Side-chain replacements in a nanobody modelled against a bacterial cytoskeletal protein

The site on this bacterial polymer-forming cytoskeletal protein posed a problem of mixed chemistry. Its strands placed acidic and basic side chains beside a tryptophan, while nearby loops and a short helix offered prolines and other nonpolar groups. A binder had to cover the greasy parts without stranding a charge. All structures and outcomes here were computed, with each effect resting on a predicted interface and none on measurement.

Target sequence: MARRQVSEHPTFLQVSPRTVLSPGTAISGKLSFNLPVKIDSRFKGEVKSSELLVVGPNAEVEARISARHLQIEGSLVGTVHVSGWVEILPGGRFRGEIEAGKLRVYPGGVFEGRGDVVREEAAFPG

Starting nanobody sequence: QVQLVESGGGLVQAGGSLRLSCAASGFTLSDNLMGWYRQAPGKEREFVAAIRLIRDITYYADSVKGRFTISRDNAKNTVYLQMNSLKPEDTAVYYCAVGPPEFSESADPSDYWGQGTQVTVSS

Residues were numbered sequentially along each chain, without an antibody numbering scheme. In the starting model, binder F103 in CDR3 lay among target F12, L13, W85 and E87, and binder R52 in CDR2 formed a salt bridge with target E87. Binder Y37, F47 and W113, all in the framework, met target P90 or P107. Each variant was made from the working design, the best so far, and compared with it.

The first variant was E102K+D108T, both in CDR3. Binder E102 had touched target L13, hydrogen-bonded to Q71 and sat near the like charge of E87, while binder D108 had no regular partner. The pair was predicted to be very harmful. No reliable binding arrangement emerged, so any relief of repulsion could not be seen. Making the loop more positive may have been unfavorable near target K102 and R104.

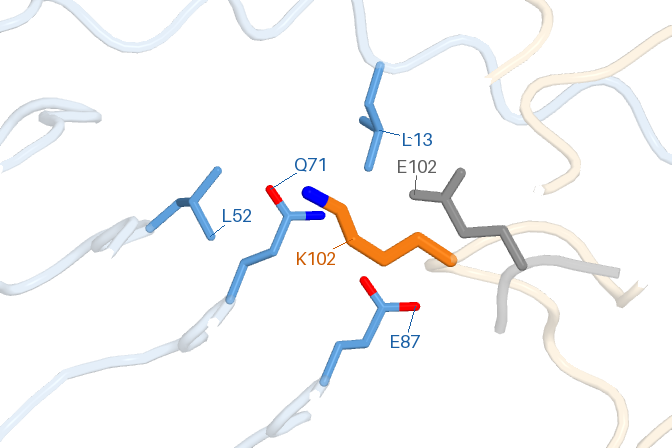
Binder E102K with target L13, Q71 and E87, showing the old side chain in gray, the new one in orange and target residues in blue. In every panel, a dashed line is a polar contact in that particular model; the text goes by what most predictions agree on, which may be fewer bonds.

P100T+S106G also altered CDR3, where binder P100 had rested against target R104 and binder S106 had grazed target K102. This variant was predicted to be helpful and became the working design. The new threonine only brushed R104 and the glycine had no lasting contact, but the nanobody settled differently. Binder I54 reached target L13, binder R55 reached target Q14 and S16, and binder E102 left its former neighbors, including the acidic E87. A more flexible loop may have allowed this, though neither replacement could be credited alone.

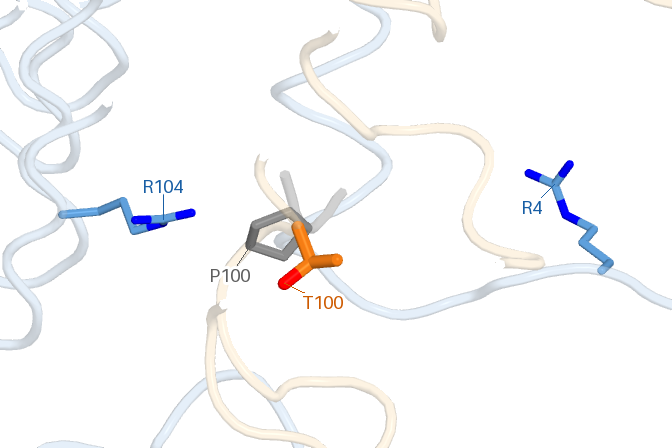
Binder P100T with target R4 and R104.

In L33V+Y59R, the CDR1 leucine had covered target L89, P90 and Y106, and the CDR2 tyrosine had lain against target L89 and E73, hydrogen-bonding to the latter. The prediction was strongly harmful, and the model found no convincing placement. Valine has less reach than leucine and arginine lacks an aromatic ring, so either could have weakened the cover over this largely nonpolar patch.

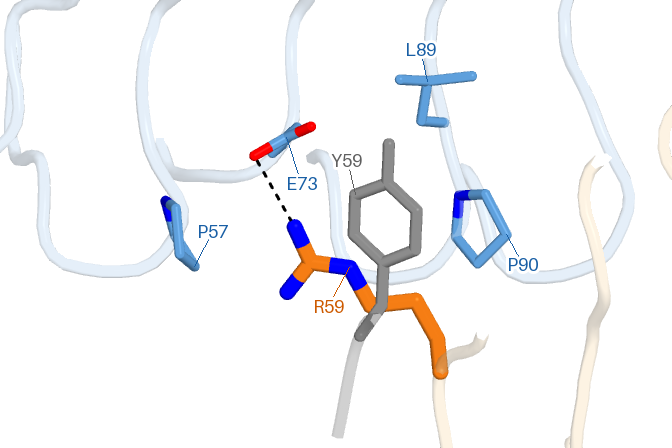
Binder Y59R with target P57, E73, L89 and P90.

D111S replaced a CDR3 aspartate that, in the working design, formed a salt bridge with target R104 and touched P107. It was predicted to be harmful. Serine scarcely reached P107, the binder moved, and binder P109 and S110 both lost hold of R104. The charge pair had probably helped to position this stretch of the loop.

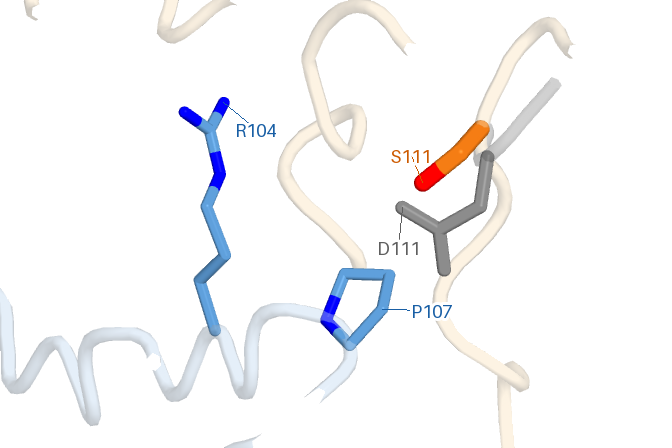
Binder D111S with target R104 and P107.

Binder P101 in CDR3 had made only a glancing contact with target Y106. Its replacement in P101Y was predicted to be harmful. The tyrosine met target P10, W85 and R104, and the nanobody changed position. These added contacts did not explain the loss; the proline may have mattered more for loop shape.

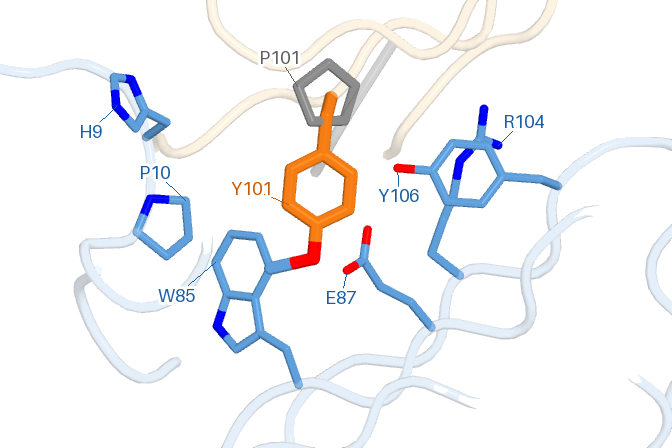
Binder P101Y with target H9, P10, W85, E87, R104 and Y106.

Y59K changed only the CDR2 tyrosine that bridged target E73 and L89. A large harmful effect was predicted, with no dependable model of the complex. Although lysine could in principle pair with E73, both basic residues tried here had now accompanied large losses. This suggested that the ring and hydroxyl suited the spot better than a flexible positive charge.

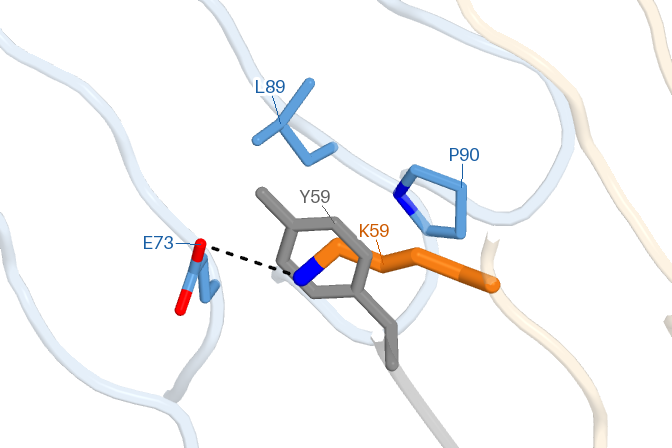
Binder Y59K with target E73, L89 and P90.

S110E replaced a CDR3 serine that shared a backbone hydrogen bond with target R104. The change was predicted to be helpful and was carried into the working design, alongside P100T+S106G. The glutamate itself made only slight contact with R104, while binder E102 came to rest against that arginine. With no new salt bridge, the gain may have reflected longer-range attraction or a small adjustment of the loop.

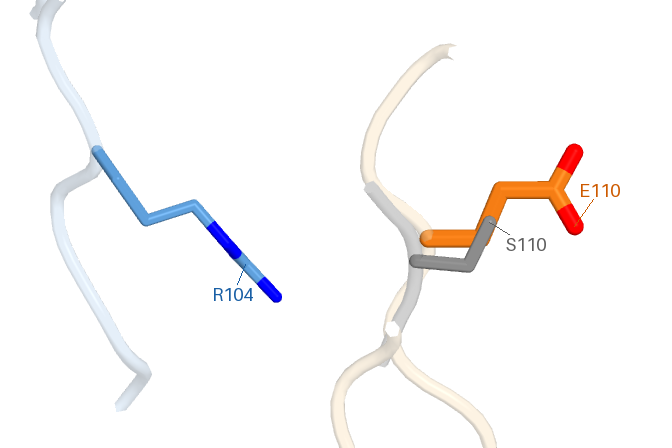
Binder S110E with target R104.

In D111N, the CDR3 aspartate paired with target R104 and adjoining P107 gave way to a neutral residue of similar shape. This was predicted to be harmful. Asparagine kept the P107 contact, but the salt bridge disappeared and binder E102 withdrew from R104. A new hydrogen bond from binder R55 to target S16 and a contact between binder P101 and target W85 did not compensate. Together with D111S, this pointed to the negative charge as the useful feature.

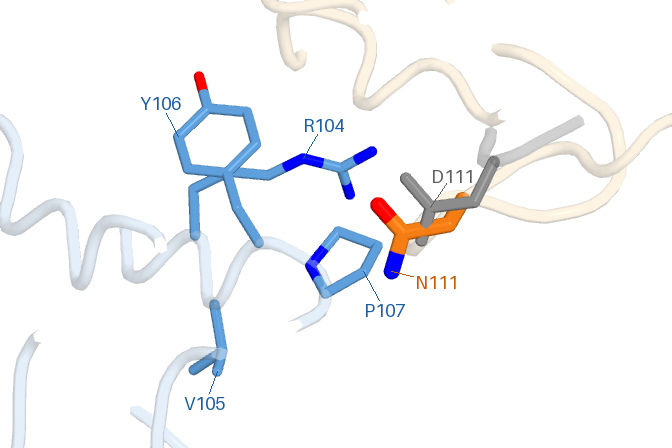
Binder D111N with target R104, V105, Y106 and P107.

I54L+E102Q combined replacements in CDR2 and CDR3. Binder I54 had lain against target L13 and Q14, and binder E102 against target W85 and R104. The combination was predicted to be harmful. Glutamine kept those partners and added target K102 and E87, with a backbone hydrogen bond to the latter. The leucine, however, lost touch with the target, and binder R55 let go of L13 and Q14. A looser grip on the helix was a plausible cause, though the lost charge could also have contributed.

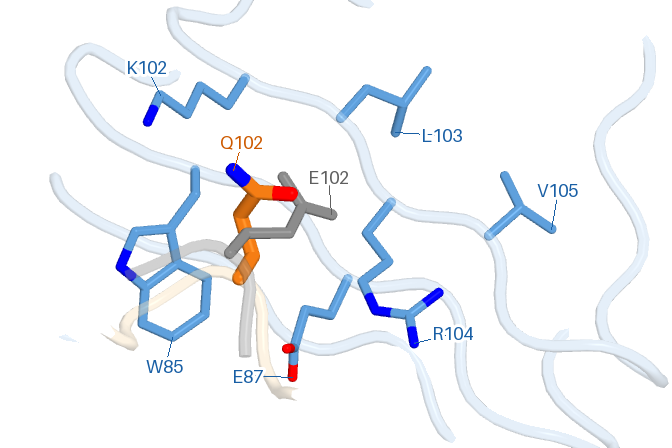
Binder E102Q with target W85, E87, K102, L103 and R104.

D31K reversed the charge of a CDR1 residue that had touched target L13. It was predicted to be severely harmful. The lysine formed a salt bridge with target E8 and leaned on H9, contacts that gave no clear account of so large a loss. Trading L13 for these neighbors may have disturbed the fit around the helix.

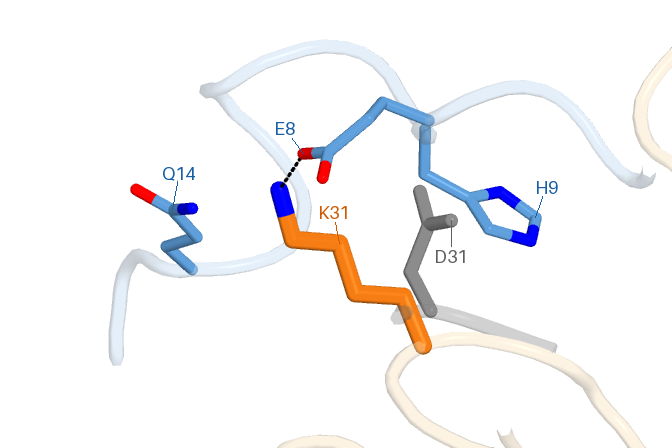
Binder D31K with target E8, H9 and Q14, with the old binder laid onto the new pose.

In R55G+E102F, the CDR2 arginine had hydrogen-bonded to the backbone of target L13 and contacted Q14 and S16, while the CDR3 glutamate had met target W85 and R104. The predicted effect was harmful. Phenylalanine spread across target W85, E87, K102, L103 and R104, but glycine held nothing. The wider CDR3 contact apparently could not offset the loss of the arginine, the negative charge, or both.

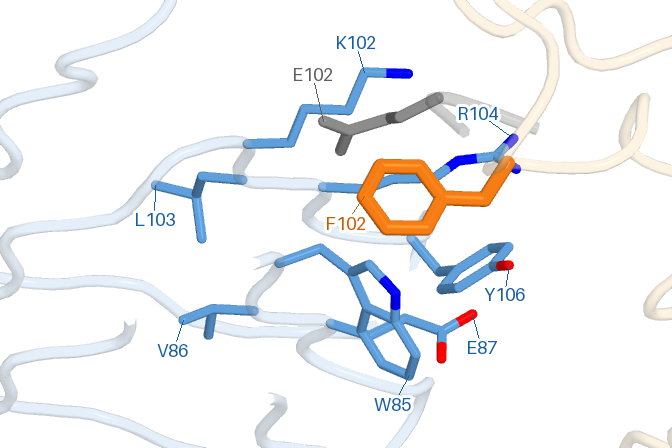
Binder E102F with target W85, E87, K102, L103 and R104.

P109L exchanged a CDR3 proline that had sat against target R104. It was predicted to be harmful. The leucine made little contact with R104 despite its size, and the binder was displaced. The rigid proline may have held the backbone in a shape that presented binder D111 to that arginine.

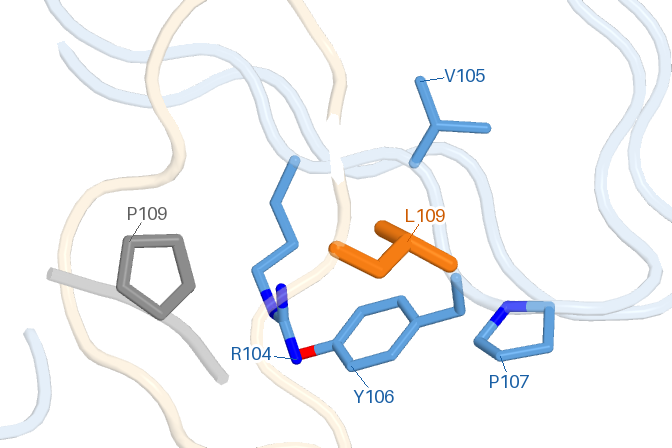
Binder P109L with target R104, Y106 and P107, with the old binder laid onto the new pose.

I54L+E110D made two conservative replacements, at the CDR2 isoleucine touching target L13 and Q14 and the CDR3 glutamate skimming target R104. Together they were predicted to be highly harmful, and no trustworthy arrangement was obtained. Both variants containing I54L had fared poorly, hinting that the branching of isoleucine mattered. The shorter acid could also have been responsible, in which case charge alone was not enough at binder position 110.

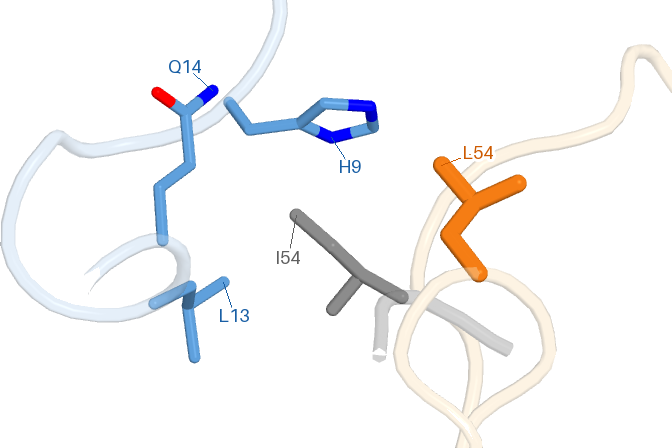
Binder I54L with target H9, L13 and Q14, with the variant laid onto the earlier design's pose.

R55Y+E102W put aromatic rings in place of the CDR2 arginine along target L13, Q14 and S16 and the CDR3 glutamate beside target W85 and R104. The outcome was predicted to be very harmful. The model could not place the nanobody with any certainty, leaving no new contacts to interpret. Crowding or the loss of the original polar groups were possible causes.

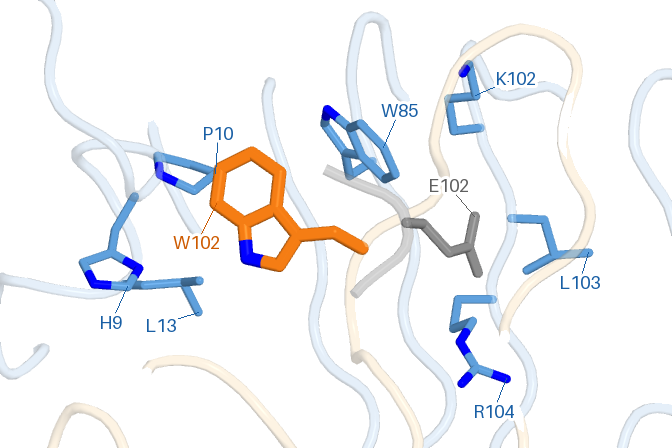
Binder E102W with target P10, W85, K102 and R104, with the variant laid onto the earlier design's pose.

In L33Y+I54S, the CDR1 leucine had contacted target P90 and Y106, and the CDR2 isoleucine target L13 and Q14. These replacements were predicted to be strongly harmful, and the binding arrangement remained unresolved. Tyrosine may have been too large for the first patch and serine too small and polar for the second, but their effects could not be separated.

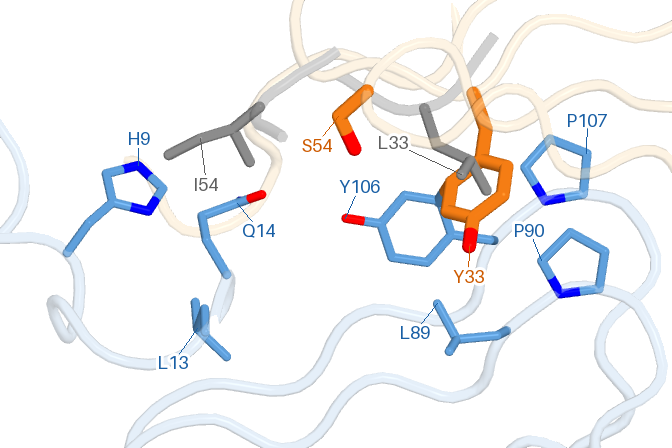
Binder L33Y+I54S with target L13, Q14, P90 and Y106.

The best design overall carried P100T+S106G+S110E, all in CDR3. It was predicted to be far better than the starting nanobody, although its modelled interface was only moderately certain.

Final nanobody sequence: QVQLVESGGGLVQAGGSLRLSCAASGFTLSDNLMGWYRQAPGKEREFVAAIRLIRDITYYADSVKGRFTISRDNAKNTVYLQMNSLKPEDTAVYYCAVGTPEFSEGADPEDYWGQGTQVTVSS

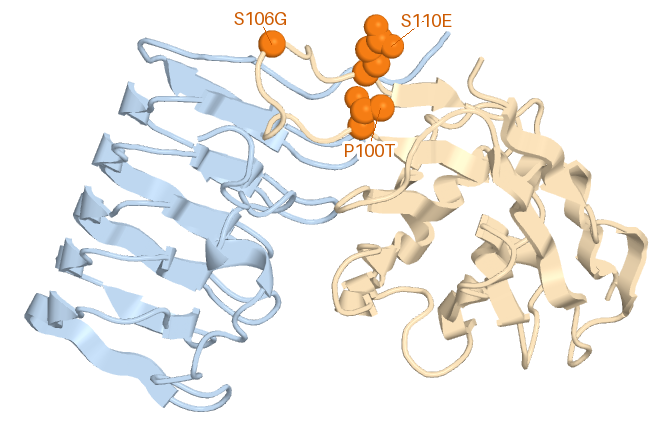
The final complex, with the target in pale blue, the binder in pale orange and side chains that differ from the start as orange spheres.

The predictions favored an acidic CDR3 around target R104, with binder D111 supplying the salt bridge, glutamate at 110 and prolines retained at 101 and 109. They also favored binder Y59 across target E73 and L89, and binder D31 beside target L13. Less directly, because these positions changed only in pairs, they supported threonine at binder position 100, glycine at 106, glutamate at 102, a medium-sized aliphatic L33 over target P90 and Y106, and binder I54 and R55 along the helix. Binder F103, R52, Y37, F47 and W113 supplied aromatic cover and a salt bridge to target E87, but were never varied.

The changes to avoid, on these predictions, were neutralizing binder D111, placing lysine at binder position 31 or 59, and swapping either of those CDR3 prolines for a bulky residue. Extra contacts were a poor guide, since several variants gained them and still fell behind.